Student: The target is an RNA polymerase alpha subunit C-terminal domain-containing protein from Candidatus Yonathbacteria.

Target sequence: MIARLLQKQPGTADVIKQGLNDGYQPSTRTMLNIGPNLCSHMRENGIKTVRDLALLRKEKLYEILSKRDNPPEDLAVIEKALTEVGLKMGMTRDEFNRYKKASQP

Starting nanobody, numbered sequentially: QVQLVESGGGLVQAGGSLRLSCGASGTIAILKSVGWYRQASGKQRELVASIQRGGSTFYADSVKGRFTISRDNAKNTVYLQMNSLKPEDTAVYYCKATRRRRGPLYDYWGQGTQVTVSS

Backbone model:
């Protein structure tokens, strides 16, 4: 019973994909492990959803982070958080659409 | 009031190297960051590389592994070493310095230096 339930629990990437396919835009705040202070800075600069971030070029994100005390560390945190959910910076719309539609076990 | 002067641009064949220099009128040691941007004809200016006061660096993916930003406080100069140059690196290259003064950040730009990479 418990093993069957654990096998059925979705990972964060699956939750993101299901939200996208249901017509929602999953937020960086709820889906990514980036901390509230960094997340608030990104949101103040127009980066609110996982899609906003995935489609953003890395150098543009770095310019937004450049106002903070340690932009290289902030970038590393964000890149790690994206990798953990199967995404990366600078995705094309086609790459993001393939992520959205990809079947996962 | 920081004045920046770029030098070292020019014409080079693909596969070649150039070193850009950004000289500053004030001490670079107090600047929060110094970066190199480029603007190709008909395109938006984009960040290429940046170095923070503490020495940490950033590189755009298109130049990582080929370009190196460095700082020489004794010469009061920031360098961009550009190796394995490609025609798509052709652009005007700008130096930008950022300084924090009593809270707000101020950006200063050089006038730019042309880099042309021929096939």
């Amino acid at each position: 019973m418990i093993a069957r339930l654990l096998q059925k629990q979705p990972g964060t990437a699956d939750v993101i994909k299901q939200g996208l396919n249901d017509g929602y835009q999953p937020s960086t705040r709820t889906m990514l492990n980036i901390g509230p202070n960094l997340c608030s800075h990104m949101r103040e600069n127009g980066i609110k959803t996982v899609r906003d971030l995935a489609l953003l070029r890395k150098e543009k994100l770095y310019e937004i982070l450049s106002k903070r005390d340690n932009p290289p560390e902030d970038l590393a945190v964000i890149e790690k958080a994206l990798t953990e959910v199967g995404l990366k910076m600078g995705m094309t719309r086609d790459e993001f659409n393939r992520y959205k539609k990809a079947s996962q076990p | 009031q920081v004045q920046l002067v770029e030098s070292g641009g020019g014409l080079v064949q693909a596969g070649g190297s150039l070193r850009l220099s950004c000289g500053a009128s004030g001490t670079i040691a107090i600047l929060k960051s110094v970066g190199w941007y480029r603007q190709a004809s008909g395109k938006q200016r984009e960040l290429v590389a940046s170095i923070q006061r503490g020495g940490s660096t950033f590189y755009a993916d298109s130049v990582k592994g080929r370009f190196t930003i460095s700082r020489d406080n004794a010469k009061n100069t920031v360098y961009l070493q550009m190796n394995s140059l490609k025609p798509e690196d052709t652009a005007v290259y700008y130096c930008k310095a950022t300084r924090r003064r009593r809270g707000p950040l101020y950006d200063y730009w050089g006038q730019g230096t042309q880099v042309t990479v021929s096939s």

All structures and effects on binding here are computed predictions, not measurements.

What does K32→Y/S50→K/R100→M/L105→M do in the nanobody?

Tutor: Predicted binding is greatly reduced, so the parent sequence stays. In the parent, binder K32 hydrogen-bonds to the backbone of target S66 and R68, and L105 rests against target K67, while binder S50 and R100 only graze the surface. The variant cannot be placed reliably, and no single edit can be blamed.

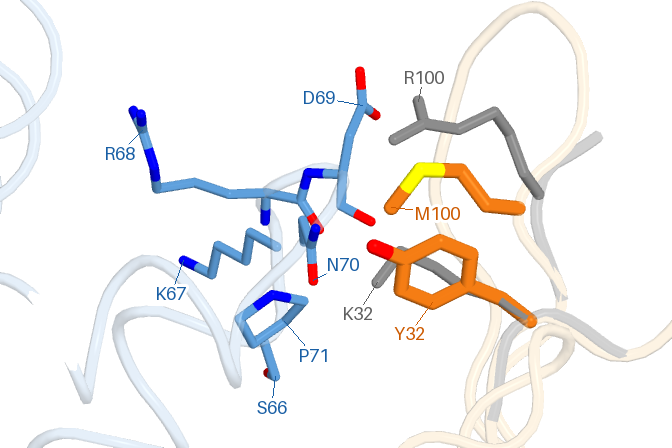
K32→Y/R100→M laid onto the parent's pose near target S66 to P71, with old side chains gray, new ones orange and target residues blue. The close-ups each come from a single predicted structure, whose polar contacts are dashed; only those that persist from model to model count as bonds in the text.

Student: What about K32→D alone?

Tutor: It ranks far lower, with no dependable binding pose, and is dropped. Lysine can donate hydrogen bonds to backbone carbonyls at target S66 and R68. Aspartate is shorter, negative and unable to donate them, which probably explains the loss.

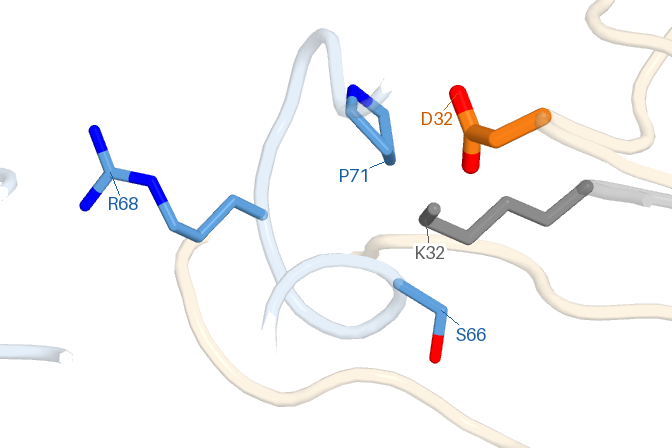
K32→D beside target S66, R68 and P71.

Student: How does L105→W fare?

Tutor: The modelled interaction gets stronger, and W105 enters the parent sequence. Both side chains lie against target K67 from CDR3, but the broad indole ring may cover the lysine's hydrocarbon stem better. The gain comes even though binder K32 loses its hydrogen bond to target S66.

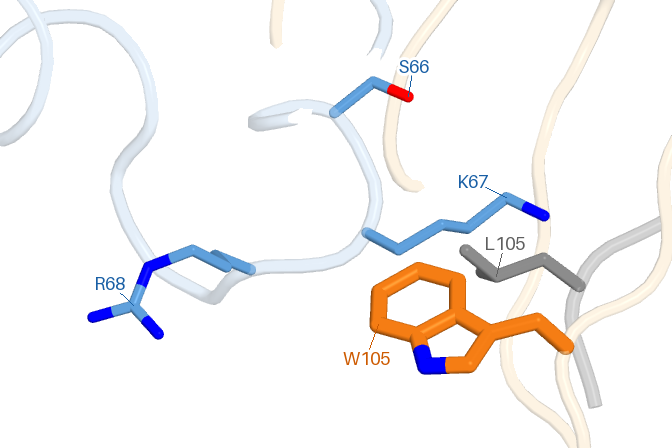
L105→W beside target S66, K67 and R68.

Student: And K32→Y/T98→I/D107→N?

Tutor: This variant ranks far lower and is discarded. In the parent, binder K32 bonds to the backbone of target R68 and D69, while D107 forms a salt bridge with target K67, which T98 just brushes. Removing both charges plausibly loosens the hold on this loop, but the variant has no trustworthy pose to inspect.

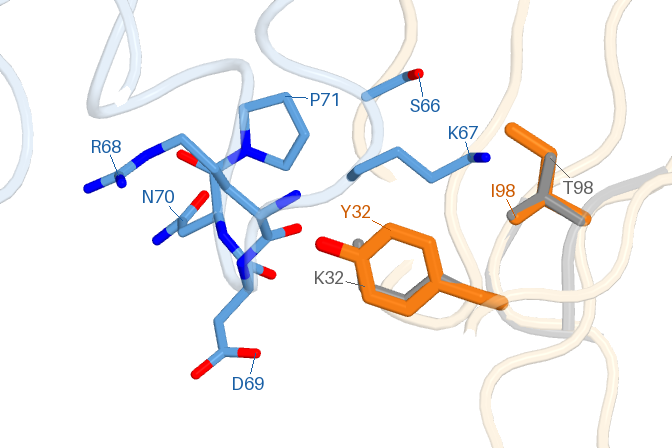
K32→Y/T98→I laid onto the parent's pose near target S66 to P71.

Student: What happens with Q52→E in CDR2?

Tutor: Predicted binding is improved, so E52 is carried forward. Like glutamine, it hydrogen-bonds to target Y62 and sits against target P71 and P72. A carboxylate may accept the tyrosine's hydrogen bond more strongly, though the contacts alone don't explain the gain. Elsewhere, binder E46 loses its salt bridge to target R57.

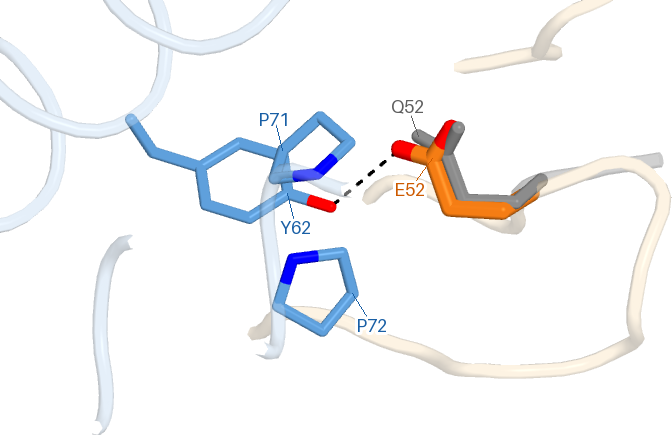
Q52→E beside target Y62, P71 and P72.

Student: And E52→D at the same position?

Tutor: The modelled interaction gets weaker, and E52 stays. Aspartate keeps the charge but is one carbon shorter, and it only skims target Y62, P71 and P72, without the hydrogen bond. Binder S56 also leaves target P72, although the bridge to target R57 returns. Reach appears to matter here.

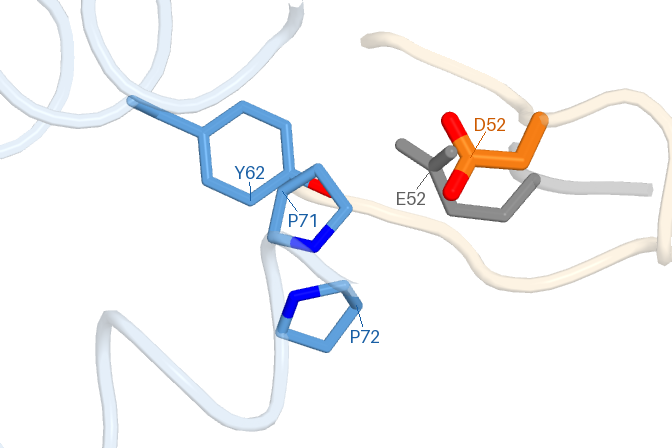
E52→D beside target Y62, P71 and P72.

Student: What comes of E52→V/F58→N/T98→S/W105→L?

Tutor: Predicted binding is sharply reduced, so none is kept. In the parent, F58 in CDR2 nestles against target K58, E59, Y62 and L75. The variant gives up that ring, the hydrogen-bonding group at 52 and the indole over target K67. Any of these could contribute to its lack of a convincing pose.

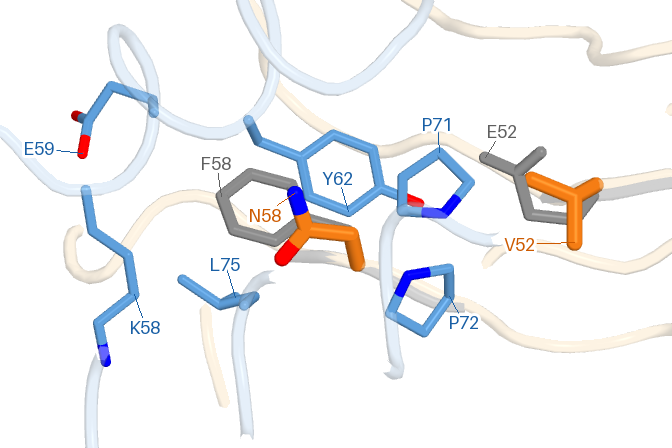
E52→V/F58→N laid onto the parent's pose near target K58, E59, Y62, P71, P72 and L75.

Student: What does F58→W do by itself?

Tutor: It ranks far lower, so the binder keeps F58. Tryptophan is also aromatic, yet no reliable complex emerges. The likely reading is that the space between target K58, E59, Y62 and L75 fits a phenyl ring and cannot take the larger indole.

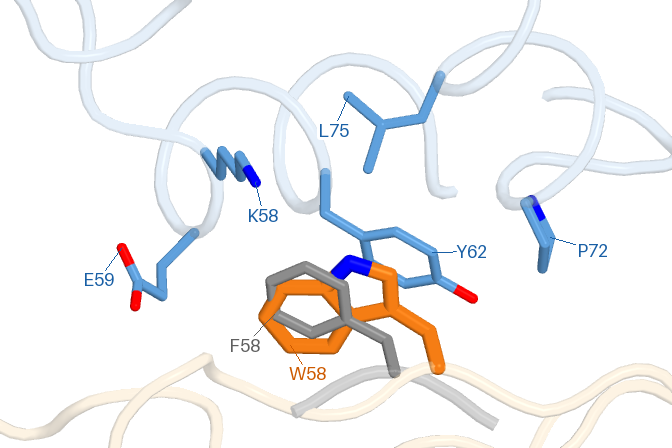
F58→W among target K58, E59, Y62, P72 and L75.

Student: How about K32→N/S50→R/F58→S?

Tutor: The modelled interaction is much weaker, and the parent sequence stands. The edits remove the lysine that bonds to the target's loop and the ring that sits on its helices, while adding a bulky charge near target Y62. The variant's placement is uncertain, and these effects cannot be separated.

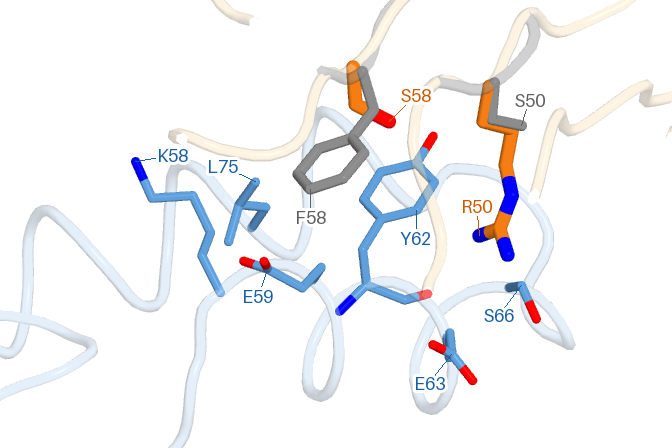
S50→R/F58→S laid onto the parent's pose near target K58, E59, Y62, E63, S66 and L75.

Student: What is the effect of P104→E?

Tutor: Predicted binding is essentially unchanged, and P104 stays. Neither residue makes lasting contact with the target from this CDR3 position. Binder E46 regains its bridge to target R57, with no evident benefit.

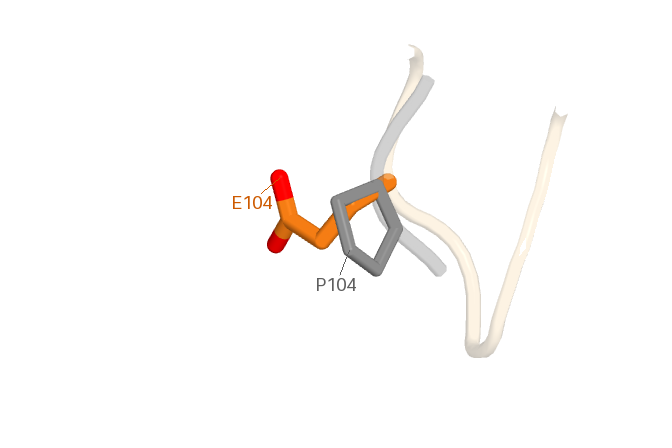
P104→E, with no target residue close enough to draw.

Student: And S56→R?

Tutor: It ranks about level with the parent sequence and is not adopted. Serine and arginine both lean on target P72 from CDR2, suggesting room for a longer side chain. Binder E46 bridges to target R57 and T98 settles against target K67, while K32 loses touch with target D69.

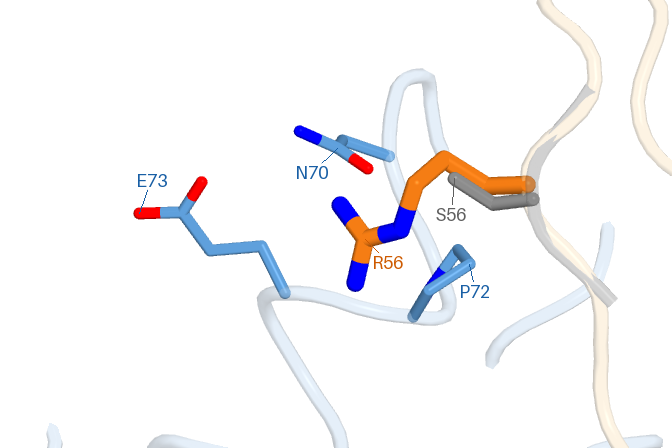
S56→R beside target N70, P72 and E73.

Student: What if it comes as part of E52→S/S56→R/D107→G?

Tutor: Then predicted binding falls steeply, no credible pose remains, and the variant is set aside. Since S56→R alone is tolerated, suspicion falls on the other edits. Serine is probably too short to reach target Y62, and glycine cannot replace the salt bridge from binder D107 to target K67.

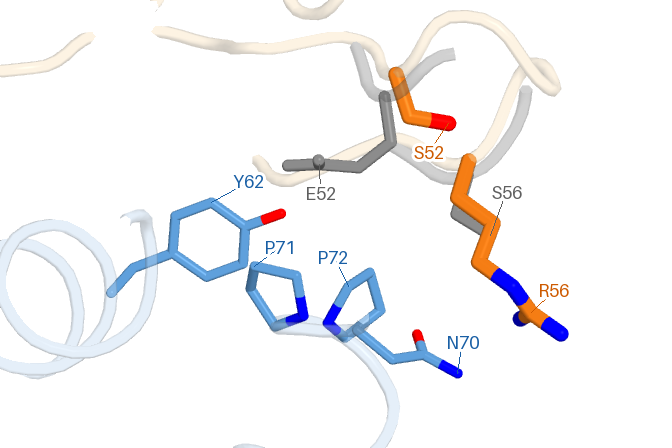
E52→S/S56→R laid onto the parent's pose near target Y62, N70, P71 and P72.

Student: How does I30→T/L31→F/S56→A/T98→V do?

Tutor: It ranks higher and becomes the parent sequence. CDR1 positions 30 and 31 make no persistent target contact before or after. Binder A56 meets target P72 as serine does, and V98, like threonine, only grazes target K67. Binder K32 shifts its packing from target D69 to K67. Less polar residues at 56 and 98 may suit these neighbors, but no edit can be credited individually.

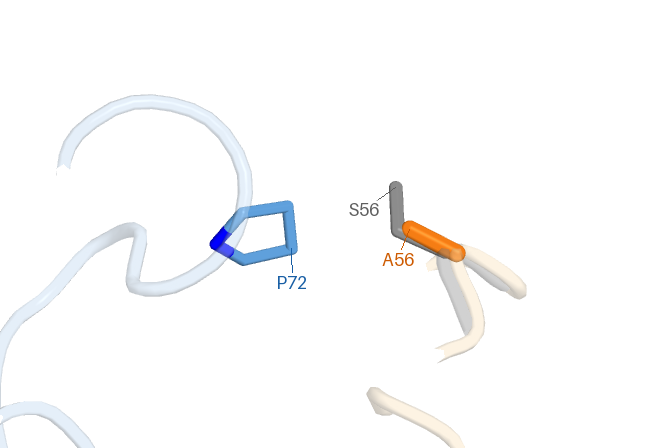
S56→A beside target P72.

Student: What about F31→L/V98→T/W105→L?

Tutor: Predicted binding is reduced, so these reversions are dropped. Binder L105 still meets target K67, but T98 drifts out of contact and K32 stops packing there. Position 31 remains uninvolved, and a new salt bridge from binder R100 to target D69 does not compensate. This fits the earlier preference for tryptophan at 105 without isolating it.

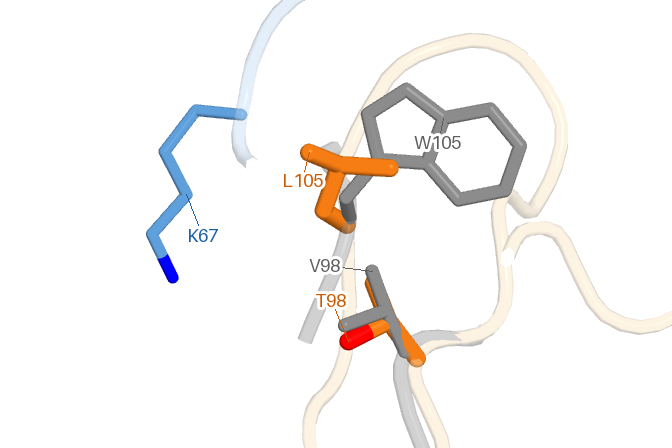
V98→T/W105→L beside target K67.

Student: What does R53→K do?

Tutor: The modelled interaction is about as strong as before, and R53 stays. This CDR2 edit preserves the positive charge, and neither side chain steadily engages the target.

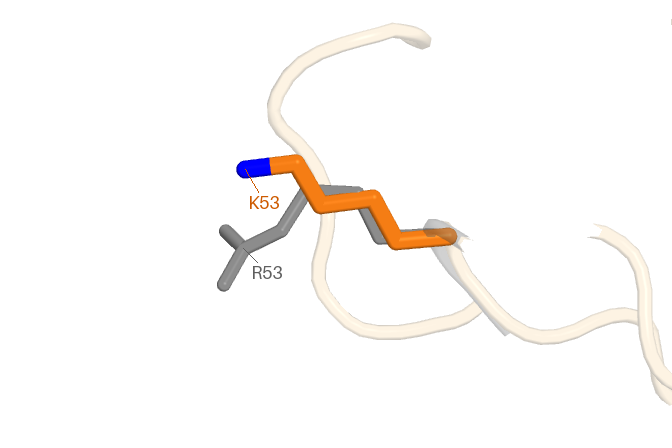
R53→K, with no target residue near enough to show.

Student: And G54→R/V98→I/R99→L?

Tutor: Predicted binding is improved, and all three edits are kept. Where valine hardly reaches target K67, the longer isoleucine packs against target S66 and K67. Binder positions 54 and 99 have no stable target contact in either form. I98 is therefore the most visible explanation, though the others could act by shaping their loops.

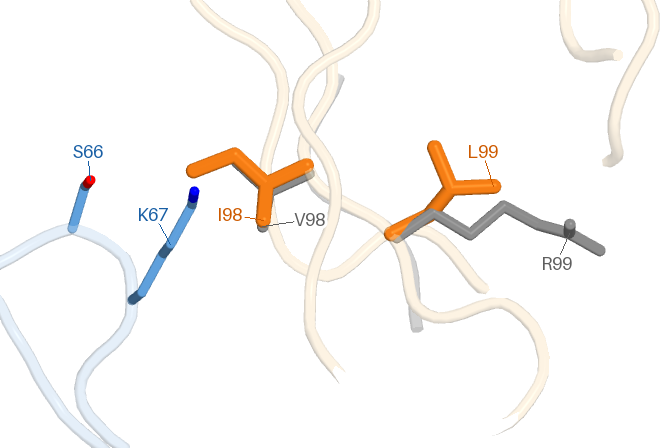
V98→I/R99→L near target S66 and K67.

Student: Which design is best overall?

Tutor: That last variant, which ranks far higher than the start and has a confidently predicted interface. It carries I30→T/L31→F/Q52→E/G54→R/S56→A/T98→I/R99→L/L105→W.

Final sequence: QVQLVESGGGLVQAGGSLRLSCGASGTIATFKSVGWYRQASGKQRELVASIERRGATFYADSVKGRFTISRDNAKNTVYLQMNSLKPEDTAVYYCKAILRRRGPWYDYWGQGTQVTVSS

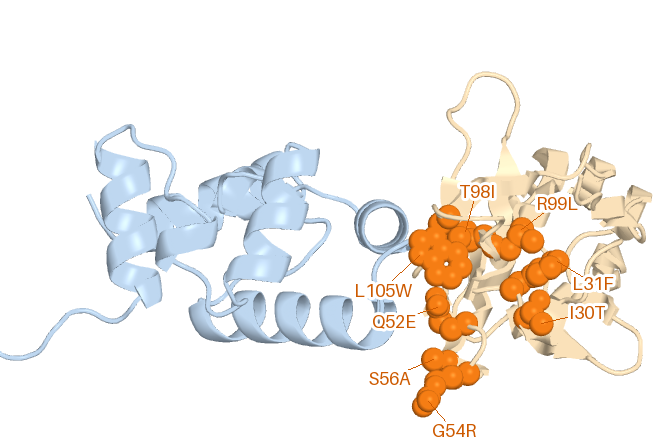
The final complex, with the target pale blue, the binder pale orange and side chains that differ from the start as orange spheres.

Student: So what does this target want from a binder?

Tutor: Against its helices, the predictions favor phenylalanine at binder position 58 and glutamate at 52, long enough to hydrogen-bond to target Y62. Around target S66 to R68, they favor lysine at 32 for backbone hydrogen bonds and tryptophan at 105 over target K67. Binder I98 and D107 add packing and an opposite charge at that same lysine, though their support comes only from combined edits. Framework E46 and D61 bridge to target R57 and K58, but neither is varied.

Binder positions 53, 56 and 104 tolerate the substitutions tried. The predictions argue against aspartate at 32 or 52, a larger ring at 58, and combinations that strip away binder K32, F58 or D107.